Mutational analysis of an antibody Fv against a YdhG-like protein

This site asks an antibody to cover two kinds of surface at once: helices that mix small nonpolar side chains with charged ones, and loops that expose backbone polar groups. Burying either means replacing water with a partner of suitable shape and charge. The target is a bacterial YdhG-like domain-containing protein.

Target sequence: MAAEKTIDAYILGLGDWRGEIVAALRHLIREAAPETRESIKWAQPVFESHGPFAYIKAFPRQVNFGFWRGADLDDPEGLLIGDGDRMRHVTITAPDQMRPDVFTAWVRQAVALNAAKGDPTRNR

Starting Fv: VH: EVQLVESGAEVKKPGSSVKVSCKASGGSFDNKAVSWVRQAPGQGLEWMGGIYPIYGLANYAQKFQGRVTITADRSTSTVYMELSGLRSEDTAVYYCARRGTRKGVDGWALWGRGTLVTVSS VL: QSVLTQPPSASGTPGQRVTISCSGSSSNIGDYYVYWYQQLPGTAPKLLIYRDDQRPSGVPDRFSGSKSGTSASLAISGLRSEDEADYYCATLDSSLIQNVFGGGTKLTVL

Here is the predicted structure of the unmutated complex.
Amino acid sequence: MAAEKTIDAYILGLGDWRGEIVAALRHLIREAAPETRESIKWAQPVFESHGPFAYIKAFPRQVNFGFWRGADLDDPEGLLIGDGDRMRHVTITAPDQMRPDVFTAWVRQAVALNAAKGDPTRNR
Amino acid sequence: EVQLVESGAEVKKPGSSVKVSCKASGGSFDNKAVSWVRQAPGQGLEWMGGIYPIYGLANYAQKFQGRVTITADRSTSTVYMELSGLRSEDTAVYYCARRGTRKGVDGWALWGRGTLVTVSS
Amino acid sequence: QSVLTQPPSASGTPGQRVTISCSGSSSNIGDYYVYWYQQLPGTAPKLLIYRDDQRPSGVPDRFSGSKSGTSASLAISGLRSEDEADYYCATLDSSLIQNVFGGGTKLTVL
């Protein structure tokens, strides 16, 4: 009987400034989209509303905040990066690189896109 | 300007517990981890544990696991460190520390003045 | 008993350059940022260097940090009598999932 890892355990396992960022991003997502379901999938925090819409991945010197439908998000500053059809992420290398207003808007758009178009992992 | 204000010095008997407070004055610590660091007389700095107050998530150094509890009260912007089963070697100055507010600076720029805890029989 | 090893003491004369080493491993210095703290007698520690080699505002540029492999170094040039203090390196250790301090180096200005 295997226990699922929690986002709490993920944050505690970081131990440094990245834990602050992951905790802040989780908080921001829950405030922007209170109906969001969160879990650990593919060894990282995943956030779902009509399928996955966002993930957080910590590395030793950065935290990536990614979106399954990232290519469809309003990004006039060009902060989102990635080469695939839809997925994009922003890289956060220090706590002051948080963009709460921008990130909140992306979360709301991503949830709305999944509601309108369905689960992005189920073909389109 | 945020300041970390710690509770006053304490004298304790072996086997008892101590609870030291750390209040963020002039701001909040909701998205900033708070660490506890102690220093025995003539000795170096020793990290005891820390907390992410927004979720009350605390971790502890192996040495203190089972004896230390770190908690936060977000309504008063106060973090607490409780150490139980006190021994004479727990005599130390206990500091709280966290990141400051300056852009890009993620090291612990803010420190409390320290709380002397003396354990004597 | 720190996983970060510092010399217990260092010394120099005014105007000289002194370095303080901090030796660790791939589970700490090798992967994670190193921080340096200065502790003047009777005071709380003060952040001196963050993220290996960055200075907060108010720290003179004669203090510099560097890292190579699993070792870090603090350099103090133009040594002054007020630099007499204890110096600590600090970083995350991923094996322990703990922040750790080096044992500290007492700098004496002769």

All structures and outcomes here are computed, reflecting a model's assessment of the interface rather than any binding measurement. Numbering runs sequentially along each chain, not by an antibody convention. Antibody residues are marked VH or VL, and unmarked residues belong to the target. Each candidate is compared with the parent sequence, the best design up to that point.

The first candidate, VL L92S, replaces a CDR-L3 leucine that rests against Gly15 and Asp16. It scores far below the parent sequence in silico, and the model finds no reliable binding arrangement. Serine is probably too small to cover this stretch of the target.

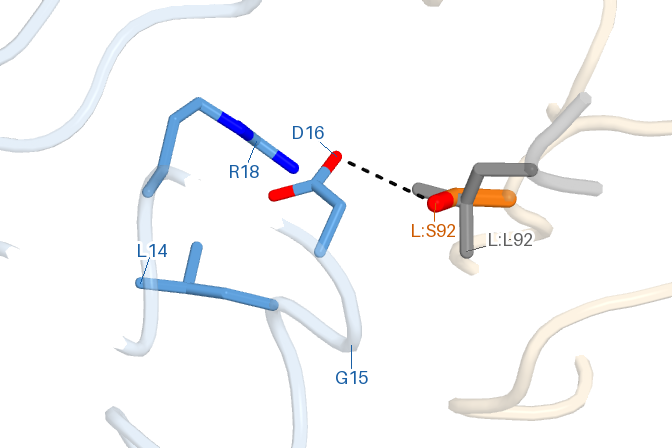
VL L92S beside Leu14, Gly15, Asp16 and Arg18, with the old side chain in gray, the new in orange and target residues in blue. These views use one predicted model apiece and draw its polar contacts as dashes; a bond that most other predictions lack is treated as absent in the text.

VH N31F changes a CDR-H1 asparagine that only grazes Glu20. The candidate outperforms the parent sequence in silico and takes its place. VH Phe31 lies against Ala23, Ala24 and His27, and VH Asp106 gains contact with Trp17. The small alanines plausibly leave a nonpolar patch that a flat ring can cover.

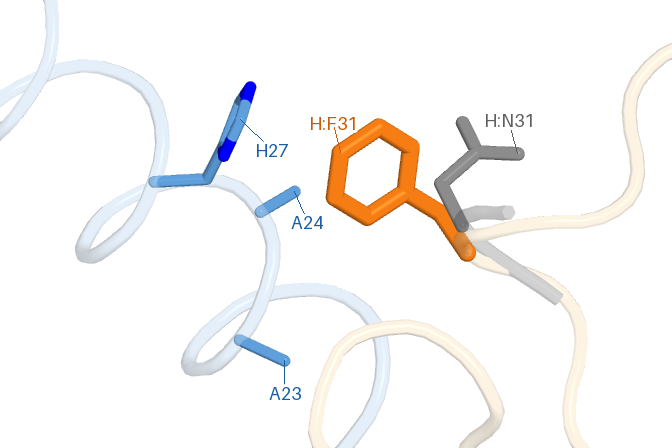
VH N31F with Ala23, Ala24 and His27.

In CDR-H3, VH K103G removes a side chain that contacts Asp96. The prediction is essentially unchanged, and the lysine stays. VH Gly103 forms a backbone-to-backbone hydrogen bond with Asp96 while VH Gly104 loses its bond to that residue, so one interaction may simply replace another.

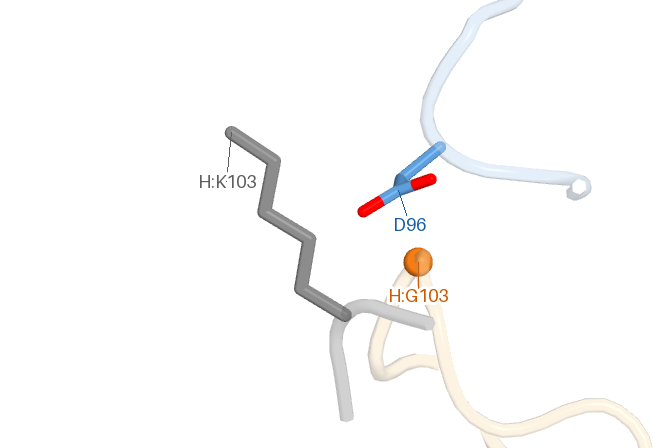
VH K103G with Asp96.

Another candidate combines VH F31S, I54R and L57A. These remove the ring on Ala23, Ala24 and His27, a CDR-H2 isoleucine that brushes Ala23 and His27, and a leucine seated on Asp8, Ile11 and Leu12. It comes out far behind in the prediction, with no dependable placement on the target. Lost nonpolar coverage is a likely cause, although the individual effects cannot be separated.

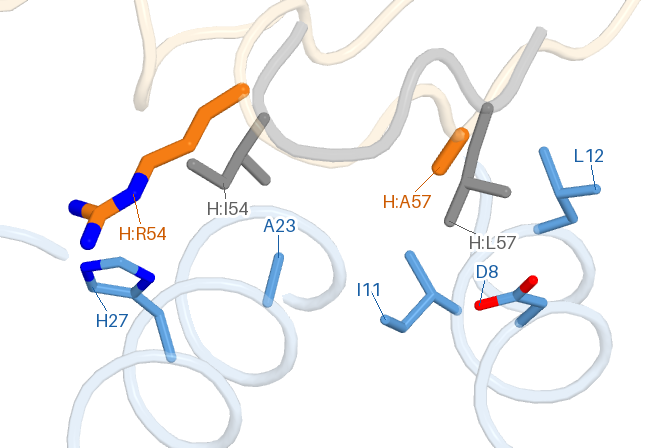
VH L57A and I54R, overlaid on the earlier design's pose, with Asp8, Ile11, Leu12, Ala23 and His27.

VL Y32F takes the hydroxyl off a CDR-L1 tyrosine that sits against Pro60. By the model, this candidate is less likely to bind, and it is dropped. The ring still meets Pro60, while VH Asp106 loses Trp17. These contacts do not explain why the hydroxyl matters.

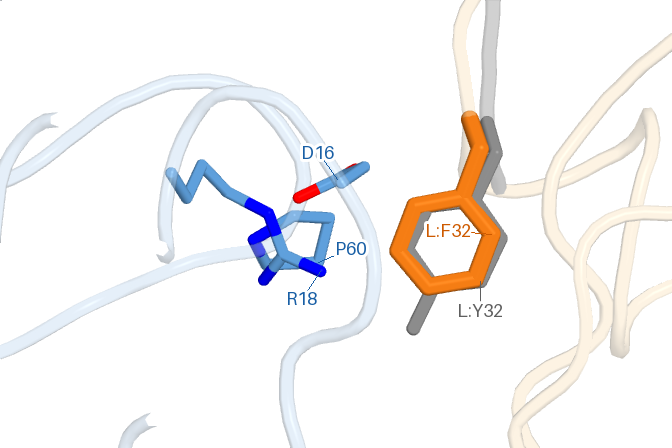
VL Y32F with Asp16, Arg18 and Pro60.

VL N99D alters a CDR-L3 asparagine hydrogen-bonded to the Gly15 backbone. It underperforms by a wide margin in silico and is discarded. The aspartate scarcely reaches Gly15, and CDR-H3 contacts shift from Pro95 and Asp96 toward Asp16 and Trp17. A carboxylate cannot donate a hydrogen bond as an amide does, and nearby Asp16 may repel it.

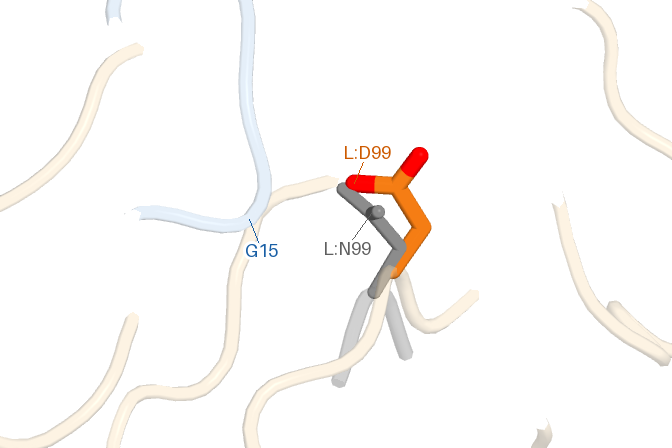
VL N99D with Gly15.

VH I54G, VL R51H and VL L92Q are tested together. The original residues respectively skim Ala23 and His27, hydrogen-bond to the Thr93 backbone from CDR-L2, and cover Gly15 and Asp16. The model scores the combination far below the parent sequence and yields no trustworthy complex. A polar residue at VL 92 echoes the serine result, but any of the mutations could be responsible.

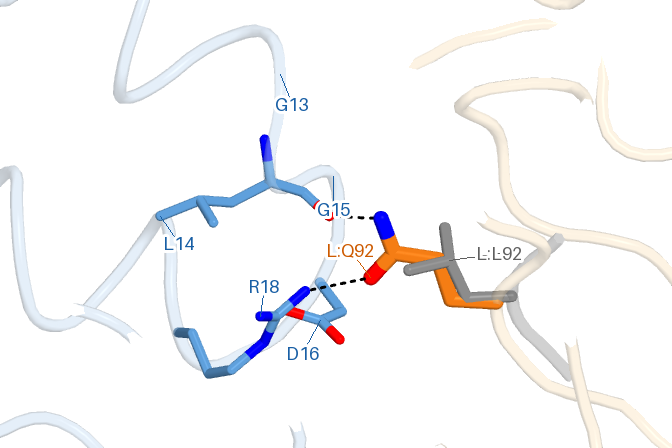
VL L92Q with Gly13, Leu14, Gly15, Asp16 and Arg18.

VH Y55F concerns a CDR-H2 tyrosine that lies on Ala23 and Arg26 and hydrogen-bonds to the His27 backbone. This candidate comes out ahead in the prediction and becomes the parent sequence. VH Phe55 gives up the bond but packs against all three residues. VH Ile54 also settles onto His27, while VH Phe31 loses Ala23. Close nonpolar packing appears to be worth more here than the hydroxyl's bond.

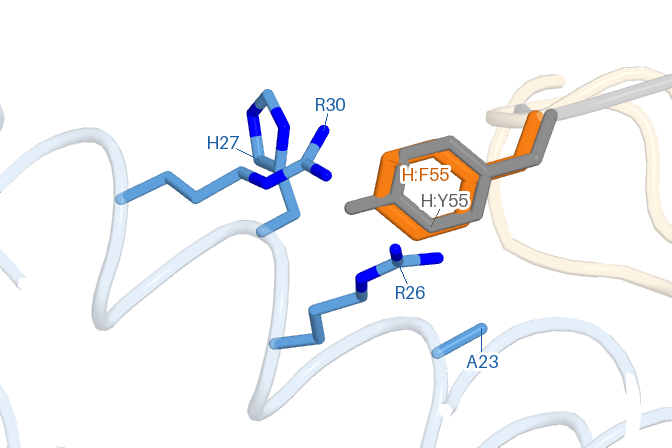
VH Y55F with Ala23, Arg26, His27 and Arg30.

VH K32Y, VL L92W and VL I97N together replace a CDR-H1 lysine at the fringe of Glu20, the leucine over Gly15 and Asp16, and a CDR-L3 isoleucine on Gly13. The candidate scores above the parent sequence in silico, and all three mutations are carried forward. VL Trp92 spans Gly13, Leu14 and Gly15, whereas VH Tyr32 and VL Asn97 make only marginal contact. VH Phe55 now reaches Arg30, and the hydrogen bonds of VH Tyr52 and VL Asn99 change partners. A broad ring should suit backbone left exposed by glycines, but the tryptophan is not tested alone and cannot be given the credit.

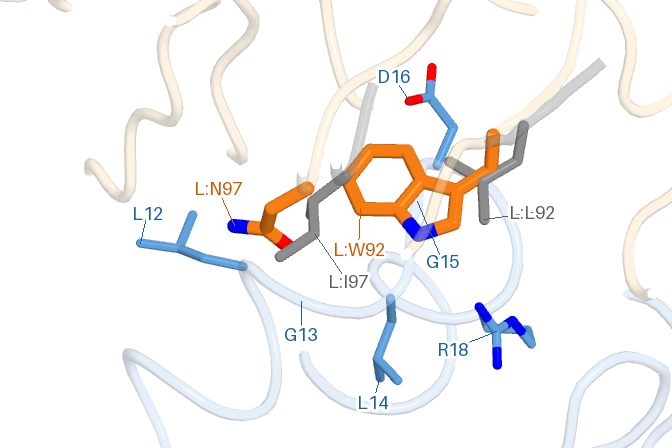
VL L92W and I97N with Leu12, Gly13, Leu14, Gly15, Asp16 and Arg18.

VH F55M exchanges the ring on Ala23, Arg26, His27 and Arg30 for a flexible chain. The two designs are about level in the prediction, so phenylalanine remains. Methionine keeps these contacts except Arg30, suggesting that the position needs nonpolar bulk more than aromaticity.

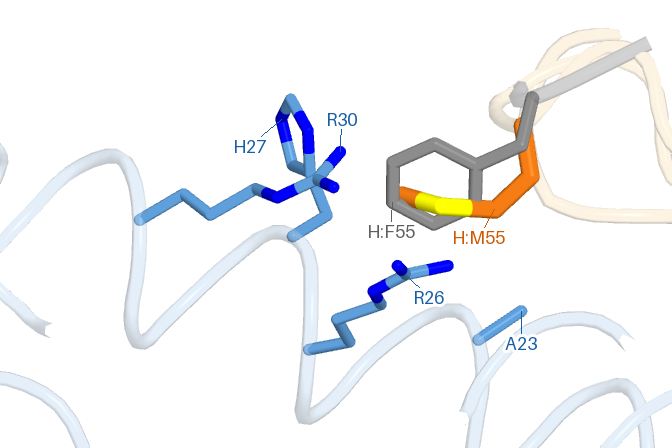
VH F55M with Ala23, Arg26, His27 and Arg30.

A further candidate carries VH A33V, VL Y32R and VL N99D. In the parent sequence, the CDR-H1 alanine contacts Asp16 and Glu20, with a backbone hydrogen bond to the latter; the tyrosine lies on Arg18 and Pro60; and the asparagine bonds to Asp16. The model makes this candidate much less likely to bind, and it is set aside. The Fv shifts, and CDR-H3 loses contacts with Pro95 and Asp96. VH Val33 keeps Glu20, while VL Arg32 bonds to the Gly13 and Leu14 backbone but sits near the like-charged Arg18. VL Asp99 again hardly meets Gly15 and, given its earlier result, might account for the drop by itself.

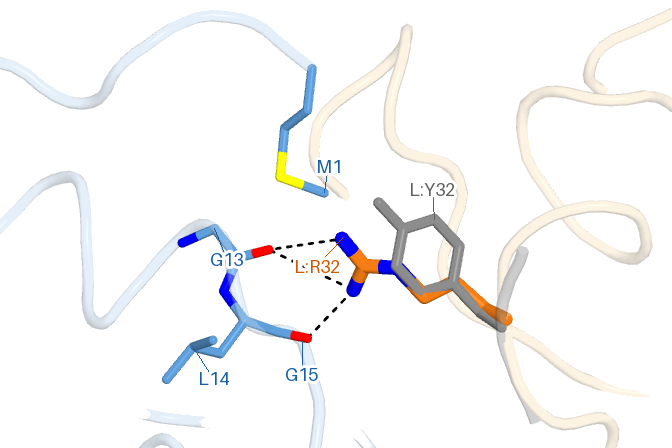
VL Y32R, with the old binder overlaid on the new pose, beside Met1, Gly13, Leu14 and Gly15.

VH Y32F removes the hydroxyl from a tyrosine in slight contact with Glu20. It performs comparably in silico and is not adopted. Phenylalanine is equally peripheral, which probably explains the tolerance.

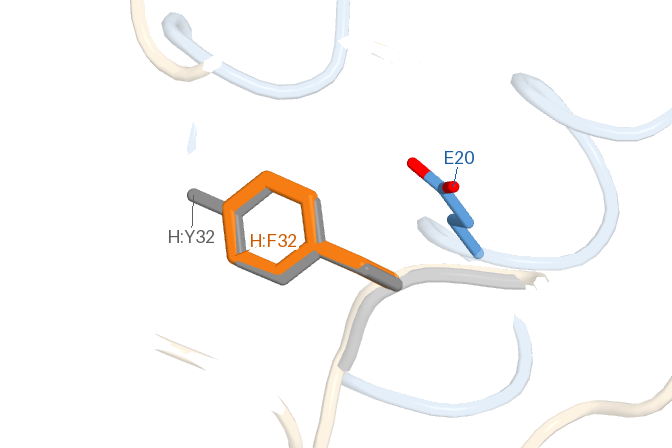
VH Y32F with Glu20.

VH G104A adds a methyl group to the CDR-H3 glycine whose backbone bonds to Asp96. Predicted binding holds roughly steady, and glycine is kept. Alanine packs against Asp96 instead, perhaps offsetting the lost bond.

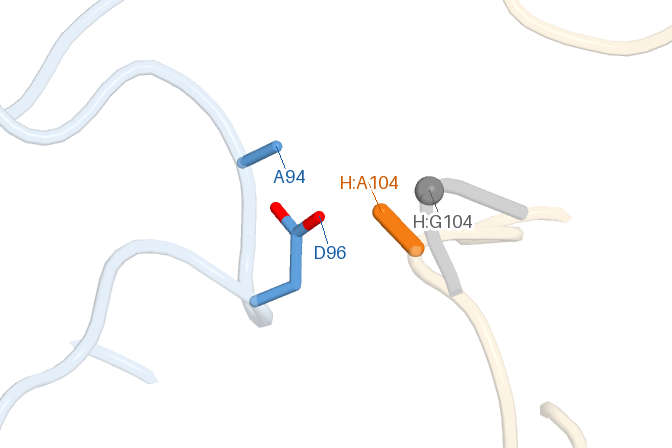
VH G104A with Ala94 and Asp96.

VH Y52F changes a CDR-H2 tyrosine that covers Ile11, Leu12, Gly19 and Glu20 and hydrogen-bonds to the Gly15 backbone. The model scores it on a par with the parent sequence, which stands. Phenylalanine loses the bond, retains the packing and adds Asp16, so the ring seems to do most of the work.

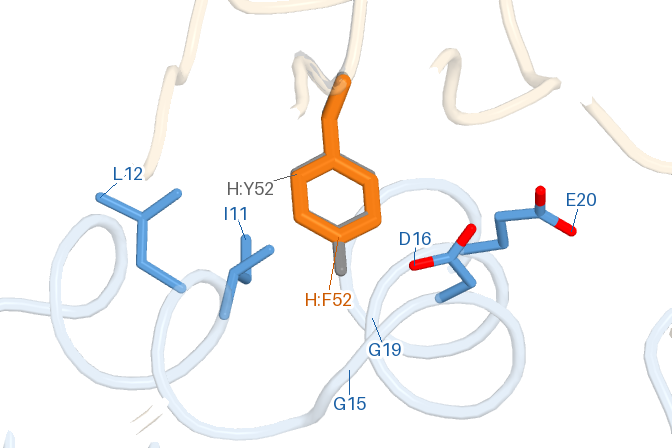
VH Y52F with Ile11, Leu12, Gly15, Asp16, Gly19 and Glu20.

The best design overall carries VH N31F, K32Y and Y55F with VL L92W and I97N. It far outperforms the starting Fv in silico, and its interface is modelled with confidence.

Best design: VH: EVQLVESGAEVKKPGSSVKVSCKASGGSFDFYAVSWVRQAPGQGLEWMGGIYPIFGLANYAQKFQGRVTITADRSTSTVYMELSGLRSEDTAVYYCARRGTRKGVDGWALWGRGTLVTVSS VL: QSVLTQPPSASGTPGQRVTISCSGSSSNIGDYYVYWYQQLPGTAPKLLIYRDDQRPSGVPDRFSGSKSGTSASLAISGLRSEDEADYYCATWDSSLNQNVFGGGTKLTVL

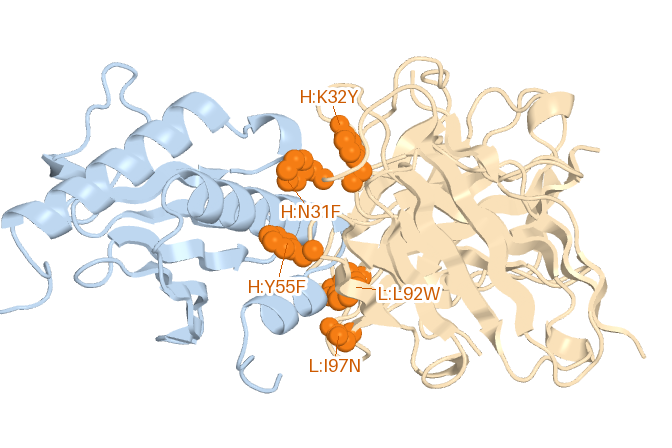
The whole final complex, with the target in pale blue, the Fv in pale orange and side chains that differ from the start as orange spheres.

For this target, the predictions favor nonpolar coverage of the helix from Ala23 to Arg30, with phenylalanine at VH 31 and phenylalanine or methionine at VH 55. An aromatic ring at VH 52 and leucine at VH 57 cover Ile11 and Leu12, and a large hydrophobic residue at VL 92 suits the stretch around Gly15. The preferred residues also include a neutral amide at VL 99 and tyrosine at VL 32. Salt bridges from VH Arg99 to Glu20 and from VL Asp52 to Arg61 are present in both the starting and best designs, but are untested. VH 32, 103 and 104 tolerate the alternatives examined. The model argues against a small polar residue at VL 92, a negative charge at VL 99, and stripping several nonpolar side chains from the helical surface at once.